A lone tyrosine stood out among the alanines, leucines and valines of a mostly helical site on the target, a MarR family transcriptional regulator from Actinomycetes. The binder was a nanobody.

Target sequence: MLLTLPGFLDAQLQRDEDLSLFGYLVMAGLSDAPERTLRMSELAVLTQGSLSRLSHAVAKLERNGWVERRPCPGNGRVTIATLTDAGTAKLVAAAPGHVAAVRRLVTDPLGPELFARLGEASRRILDVTAGPGYPAIPRRAEERTDDRTDDRADDRTDNGADNGA

Starting nanobody: QVQLVESGGGVVQPGRSLRLSCAASGFTSNYNVMGWYRQAPGKQRELVAYIYRKDDPSRYADSVKGRFTISRDNSKNTMYLQMNSLKPEDTAVYYCARIRFRFFPLIYWGQGTQVTVSS

Computed backbone of the complex, before any changes:
């Protein structure tokens, strides 16, 4: 299951949208950020990827015109990534098919209770593998960056977006 | 409970105008895009227009550019689709939608409103 489910979702996105699952997650993470922009270090944490993997994926997304990178204003040592209008259009076009795939492969077979238990089980395993005694991926995002961005996000709460149609 | 309710559909002659409304309730925030889709008989549902959750530029399908305008009124939590110079090819059920792109993405659909353009 853990090795196969991402493969099925990746295959669907590549077949239908010419987009990898990791590339989708990068774009989705950016779409959720203020001004569709995050620092590369923040995006690496959000996507659970190394900076190397992320940089490679973002380079591909840039070639398609879906993401842009630039130096952070006021701190040229920091790189920011932005989801372009074309990238947003790509996500909107991909959404109906991808939502249907997630619903068919994951949320319908599990139902809400088992889906919540899967999230809990995954979190417990992640707590062990990211703990102090386990070797960290050598990206050092927290130590390397003094980039705690304090853009005021909207204060809205997500109470109604947790269920697939 | 979140809900999207469309209104403003009807039967009109070619060249006329209609304005669709989509009233949202039960949402606090947490969508990336709101938009309009349409589905003609025997066809797949297709995107017509969308706007990003902030006041980003609107985007349109090529078949409706210059004729349709999407807008919103945040004070009424309502989205609009102004449809001008209507053609018989615009005949469809029109759905409003809100989309969230997270790892487990979601689309909230309205129930749809019928637009019929005929002589």
């Amino acid at each position: 299951m853990l090795l196969t489910l991402p493969g099925f979702l990746d295959a669907q996105l590549q077949r239908d949208e010419d987009l990898s699952l990791f590339g989708y997650l990068v774009m989705a993470g950016l779409s959720d950020a203020p001004e569709r922009t995050l620092r590369m270090s923040e995006l690496a944490v959000l996507t659970q990827g190394s900076l190397s993997r992320l940089s490679h994926a973002v380079a591909k997304l840039e070639r398609n015109g879906w993401v842009e990178r630039r130096p952070c204003p006021g701190n040229g040592r920091v790189t920011i990534a932005t989801l372009t209008d074309a990238g947003t259009a790509k996500l909107v076009a991909a959404a109906p098919g991808h939502v249907a795939a997630v619903r068919r492969l994951v949320t319908d077979p599990l139902g809400p209770e088992l889906f919540a238990r899967l999230g809990e089980a995954s979190r417990r395993i992640l707590d062990v593998t990211a703990g102090p005694g386990y070797p960290a991926i050598p990206r050092r995002a927290e130590e390397r960056t003094d980039d705690r961005t304090d853009d005021r996000a909207d204060d809205r709460t997500d109470n109604g977006a947790d269920n697939g149609a | 409970q979140v809900q999207l309710v469309e209104s403003g559909g009807g039967v009109v002659q070619p060249g006329r105008s209609l304005r669709l409304s989509c009233a949202a309730s039960g949402f606090t925030s947490n969508y990336n895009v709101m938009g309009w889709y349409r589905q003609a008989p025997g066809k797949q549902r297709e995107l017509v227009a969308y706007i990003y959750r902030k006041d980003d530029p609107s985007r349109y399908a090529d078949s409706v550019k210059g004729r349709f305008t999407i807008s919103r009124d945040n004070s009424k939590n309502t989205m609009y689709l102004q449809m001008n110079s209507l053609k018989p090819e615009d005949t469809a059920v029109y759905y409003c939608a809100r989309i969230r792109f997270r790892f487990f993405p979601l689309i909230y659909w309205g129930q749809g409103t019928q637009v019929t353009v005929s002589s």

Every structure and outcome here reflects how a computer model saw the interface, and none was measured at the bench. Numbering runs sequentially along each chain, not by an antibody scheme.

Initially, that tyrosine, target Tyr24, hydrogen-bonded to the backbone of the binder's CDR3 loop. In CDR1, binder Asn32 hydrogen-bonded to target Ser31 and Asp32. Each mutant was made from the running best, and its replacements were carried forward only where stated.

## Mutant 1: Y52R, I107V

Binder Tyr52 in CDR2 lay against target Ser31, Arg36 and Thr88, while CDR3's Ile107 covered target Ala95, Pro96 and Val99. Predicted affinity was essentially unchanged. Arginine formed a salt bridge with target Asp85, but the smaller valine reached only Val99, so a gain and a loss may have cancelled.

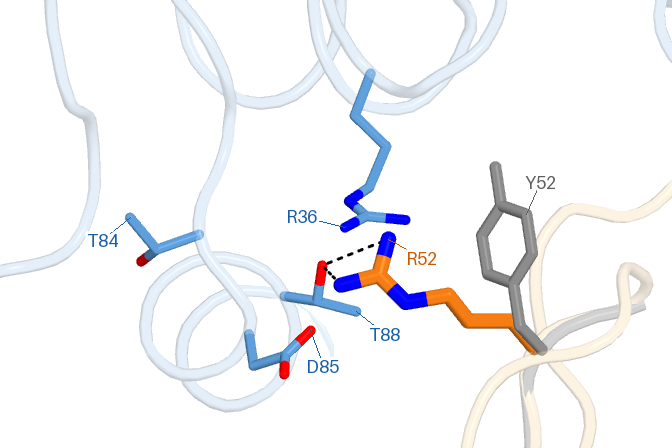
Y52R, with the old side chain in gray, the new in orange, and target Arg36, Asp85 and Thr88 in blue. Throughout, dashed lines are the polar contacts of just the one model drawn; some don't hold up in repeat predictions, and the text doesn't count them.

## Mutant 2: S29F, N30D, Y50W

CDR1's Ser29 and Asn30 had no lasting partners. CDR2's Tyr50 rested on target Thr88, Ala89 and Val92 and hydrogen-bonded to the Ala89 backbone. The mutant came out far behind in the prediction and could not be placed reliably. Tryptophan may have been too bulky for that helix face, though its effect was not isolated.

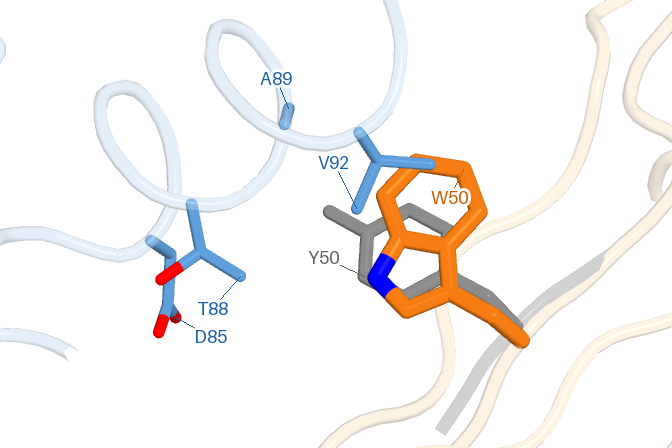
Y50W with target Thr88, Ala89 and Val92.

## Mutant 3: Y52R

Binder Tyr52, which also hydrogen-bonded to the backbone of target Ser31, was now replaced alone. This was predicted to improve binding, and the mutant became the running best. In a shifted pose, arginine kept that bond and added one to target Thr88, apparently outweighing repulsion from target Arg36. By inference, I107V had cancelled the benefit earlier.

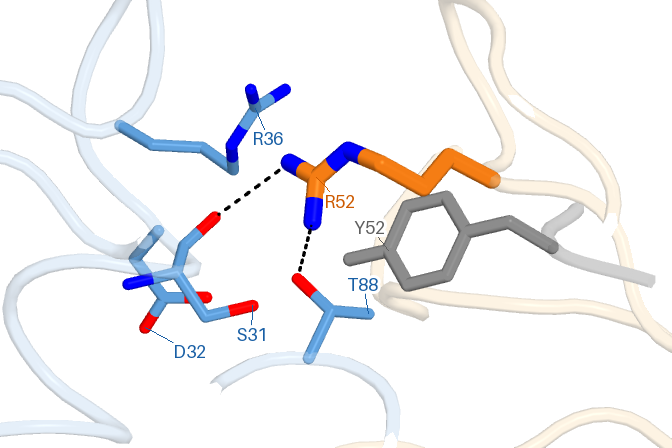
Y52R with target Ser31, Arg36 and Thr88.

## Mutant 4: S29K, F101N

Binder Ser29 only grazed target Asp155, whereas CDR3's Phe101 sat among target Ala28, Leu91 and Val92. Predicted affinity fell sharply, and no dependable pose emerged. A small, polar asparagine probably could not cover that hydrophobic patch, although the lysine may have contributed.

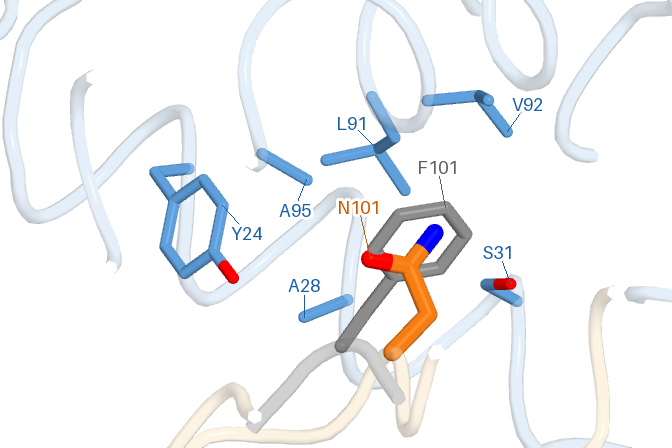
F101N with target Ala28, Leu91 and Val92.

## Mutant 5: T28I, S29P, L106E

Binder Thr28 leaned on Asp155 in the target's acidic tail, which binder Ser29 brushed. CDR3's Leu106 lightly touched target Val99, Ala161 and Asp162. Together the replacements were expected to hurt. Glutamate paired with target Arg103 and proline met target Asp146, but isoleucine found no partner and binder Asn32 lost its hydrogen bonds. Disturbing CDR1 seemingly cost more than the salt bridge returned.

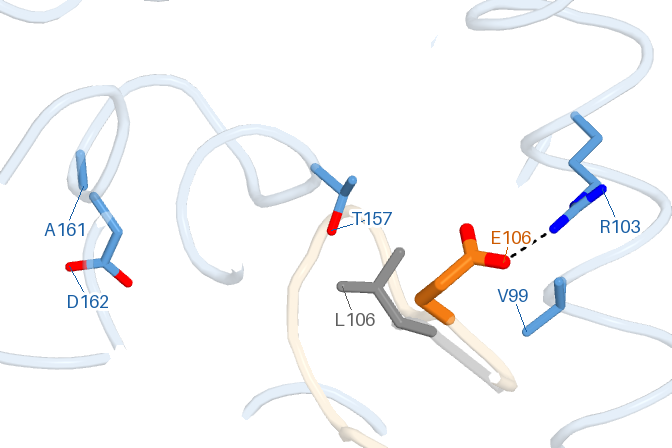
L106E with target Val99 and Arg103.

## Mutant 6: T28Y

A large aromatic took the place of binder Thr28, the CDR1 neighbour of target Asp155. Predicted affinity fell. The pose moved, with tyrosine settling on target Asp147 and Arg148 and binder Phe104 reaching target Leu5. These contacts did not explain the decline.

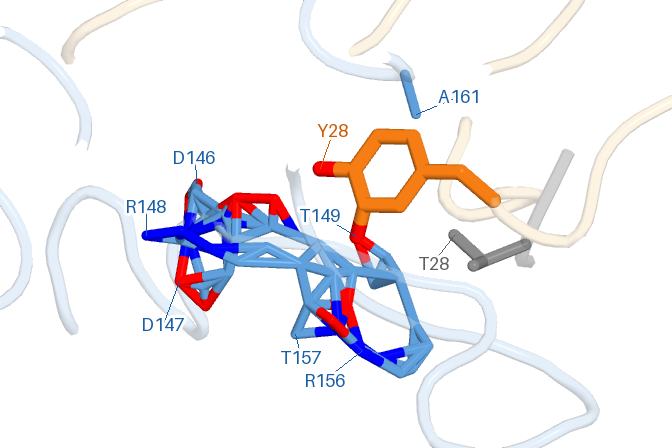
T28Y with target Asp147 and Arg148.

## Mutant 7: T28V, I99Q

Binder Thr28 contacted target Asp155, and CDR3's Ile99 skimmed target Val92 and Ala95. The pair was predicted to impair binding severely. Valine made no stable contact, glutamine lay on Val92, and binder Asn32 again lost its bonds. A polar amide plausibly suited that nonpolar surface poorly, but neither replacement was tested alone.

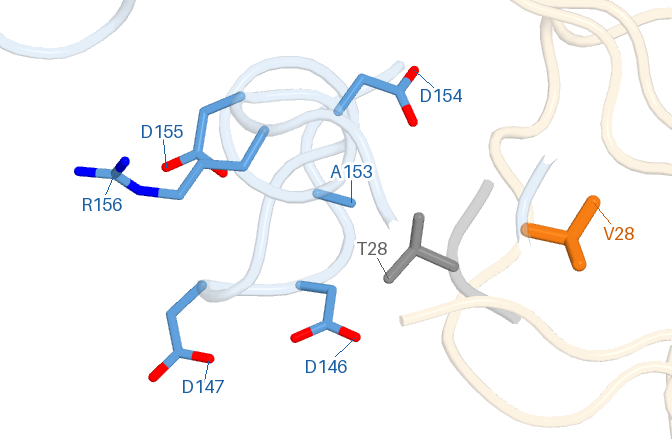
T28V with target Asp154, Asp155 and Arg156.

## Mutant 8: T28N, Y50L, I99W

Binder Thr28 touched the target's tail, Tyr50 spanned target Thr88, Ala89 and Val92, and binder Ile99 just reached the same helix. In the prediction, this mutant finished far behind. Leucine and tryptophan both met Val92, while asparagine grazed target Thr149. The hydrogen bond to Ala89 vanished, as did those from binder Asn32, and extra hydrophobic bulk apparently could not compensate.

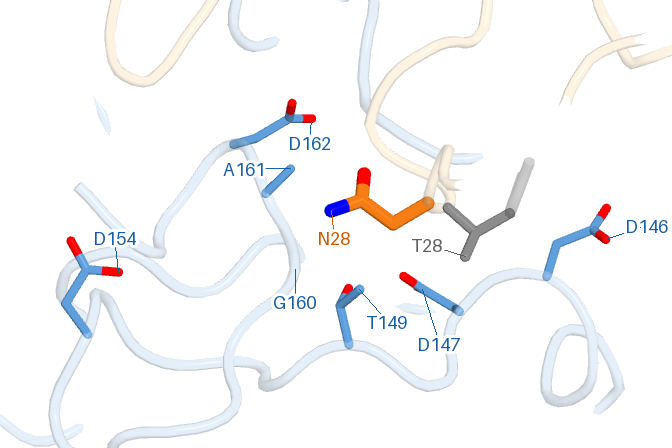
T28N with target Asp147 and Thr149.

## Mutant 9: N30Y, Y50I, Y108N

Binder Asn30 brushed target Asp158, CDR3's Tyr108 rested on target Ala161, and binder Tyr50 held the helix around target Ala89. Predicted affinity dropped steeply, leaving the pose uncertain. Like leucine, isoleucine lacks tyrosine's ring and hydroxyl, which made position 50 a likely cause, though it never changed alone.

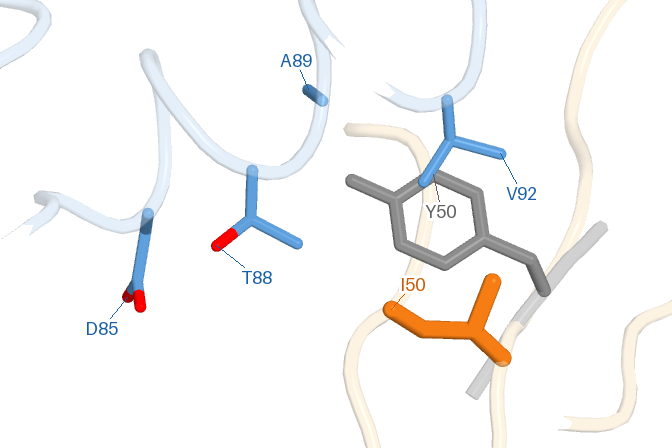
Y50I with target Thr88, Ala89 and Val92.

## Mutant 10: G26Y, F103V

CDR1's Gly26 had no regular partner, while CDR3's Phe103 nestled against target Leu9, Leu21 and Leu25. The replacements were predicted to impair binding. Valine retained only Leu25, and tyrosine scarcely reached target Asp151 and Arg152. Either reduced hydrophobic contact or the loss of glycine's flexibility could have been responsible.

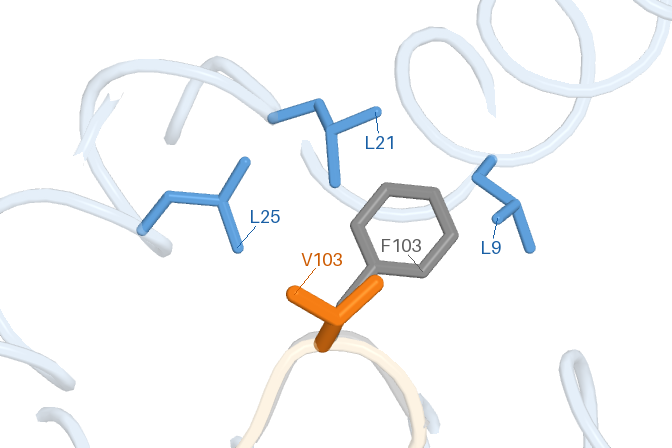
F103V with target Leu9, Leu21 and Leu25.

## Mutant 11: S29P

Binder Ser29 made only glancing contact with target Asp155. With proline there, the design came out behind in the prediction. Proline had no steady partner, and binder Asn32 lost its bonds, although binder Arg53 gained a salt bridge to target Glu35. Proline restricts the backbone and may have bent CDR1 out of position.

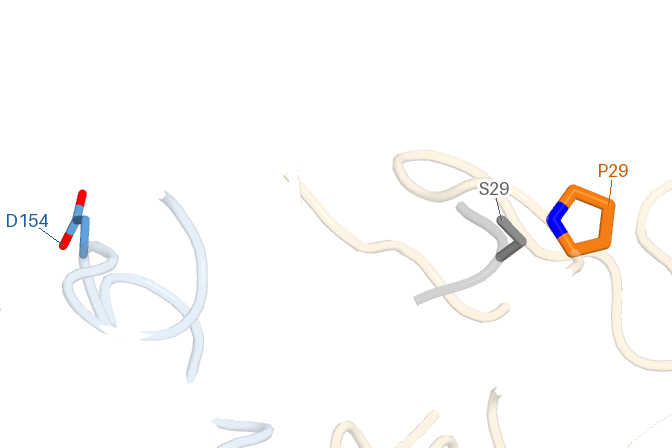
S29P with target Asp154.

## Mutant 12: T28I

This replacement kept the branching of binder Thr28, beside target Asp155, but removed its hydroxyl. It was expected to hurt binding. Isoleucine held no lasting contact, and binder Asn32 lost its bond to target Ser31. Taken with T28Y, this suggested that threonine's compact, polar side chain helped seat CDR1.

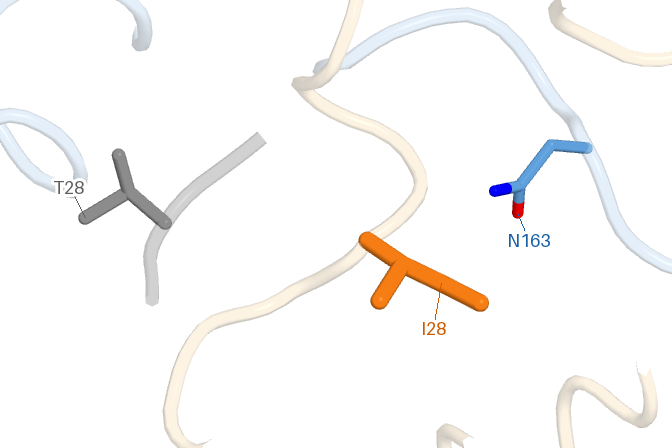
T28I with target Asn163.

## Mutant 13: F103I, F104Y

In CDR3, Phe103 lay on the target's leucine cluster and Phe104 on target Val102, Val106 and Phe115. Predicted affinity rose, and both replacements joined Y52R in the running best.

Isoleucine left the leucines and merely brushed target Asn163, while tyrosine kept only Phe115. In the shifted pose, binder Phe101 took over the backbone bond to target Tyr24 from binder Arg102 and added contact with target Ser31. That arginine now reached target Ala28. Since the replaced residues themselves touched less, the gain may have come from reseating the loop, and neither could be credited alone.

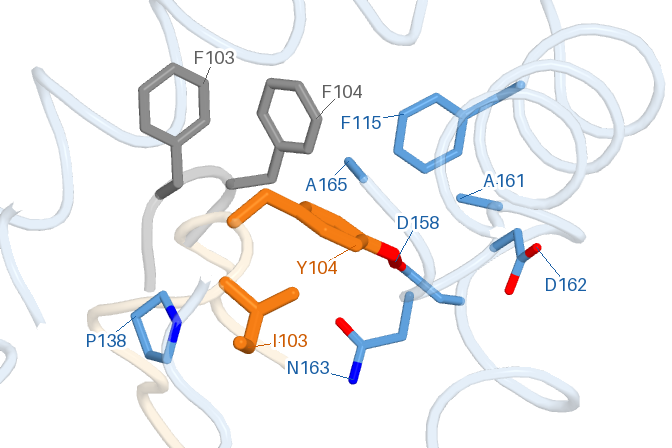
F104Y and F103I with target Phe115, Pro138 and Asn163.

## Mutant 14: R59L, I103Q, Y104R

CDR2's Arg59 lay against target Asp85 and Ala89, binder Ile103 grazed target Asn163, and binder Tyr104 met target Phe115. The combination was expected to hurt badly. Leucine kept only Ala89, glutamine had no stable partner, and the new arginine stayed on Phe115. Binder Asn32 lost its bonds and binder Val33 left target Val92. Moving a positive charge from an acidic neighbour to a hydrophobic one may have displaced the nanobody.

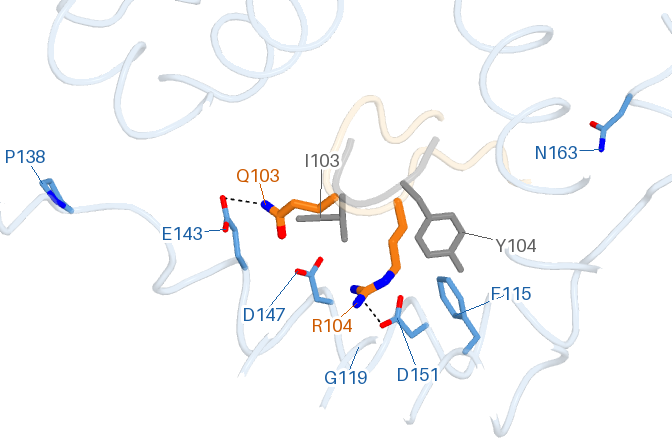
Y104R and I103Q with target Phe115, Pro138 and Asn163.

## Mutant 15: S29A, P57I, R102G

Binder Ser29 now rested on target Asp150, and CDR2's Pro57 had no consistent contact. CDR3's Arg102 touched target Ala28 and formed a salt bridge with target Asp32. The mutant came out ahead in the prediction and became the running best.

Alanine only skimmed target Arg144 and Thr145, and isoleucine just reached target Asp85. Glycine gave up the salt bridge but reclaimed the backbone bond to target Tyr24 from binder Phe101. Its flexibility may have eased the CDR3 turn, though the replacements were not separated.

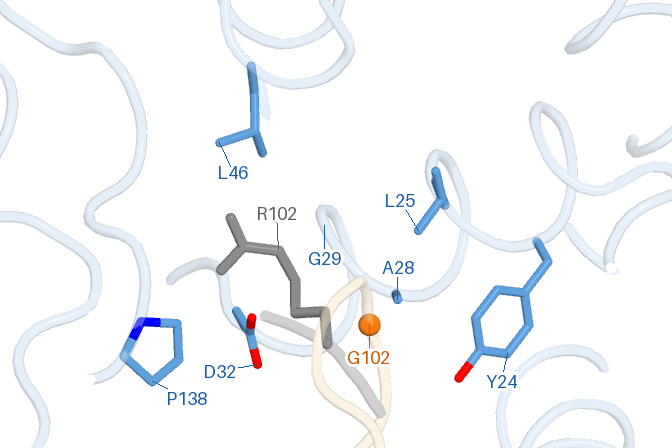
R102G with target Tyr24, Ala28 and Asp32.

## What the predictions favored

The overall best carried S29A, Y52R, P57I, R102G, F103I and F104Y. It came out far ahead of the start in the prediction, with a confidently modelled interface.

Final nanobody: QVQLVESGGGVVQPGRSLRLSCAASGFTANYNVMGWYRQAPGKQRELVAYIRRKDDISRYADSVKGRFTISRDNSKNTMYLQMNSLKPEDTAVYYCARIRFGIYPLIYWGQGTQVTVSS

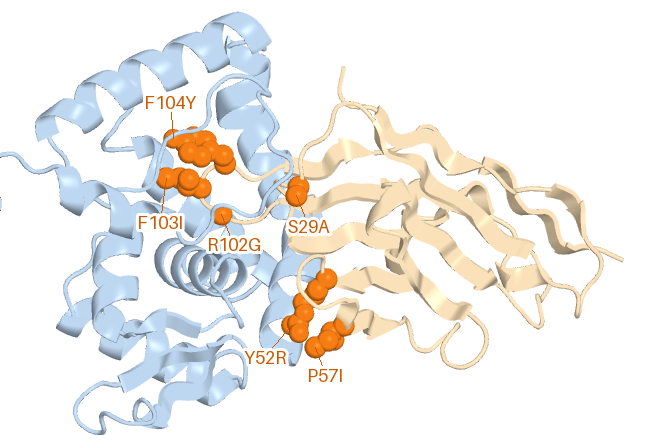
The final complex, with the target in pale blue, the binder in pale orange and side chains that differ from the start as orange spheres.

The predictions favored a hydrophobic centre, with binder Tyr50 and Phe101 laying aromatic rings around target Val92, supported by binder Val33 and Leu47. Further along, binder Pro105 covered target His98 and Val102, and binder Ile107 covered target Ala95, Pro96 and Val99. An aromatic at binder position 104 suited target Phe115.

At the polar edge, they favored arginine at binder position 52, the only gain traced to a single replacement, which finally bonded to target Thr88 and Asp85. They also favored keeping binder Thr28 and Asn32, along with a CDR3 backbone bond to target Tyr24. Binder positions 102 and 103 could do without their original large side chains.

The changes to avoid were proline at binder position 29, bulkier residues at 28 and, judging only from combined replacements, loss of Tyr50 or polar residues at 99 and 101. Every mutant that lost a hydrogen bond from binder Asn32 to target Ser31 or Asp32 fell behind in the prediction, even when it gained a salt bridge elsewhere.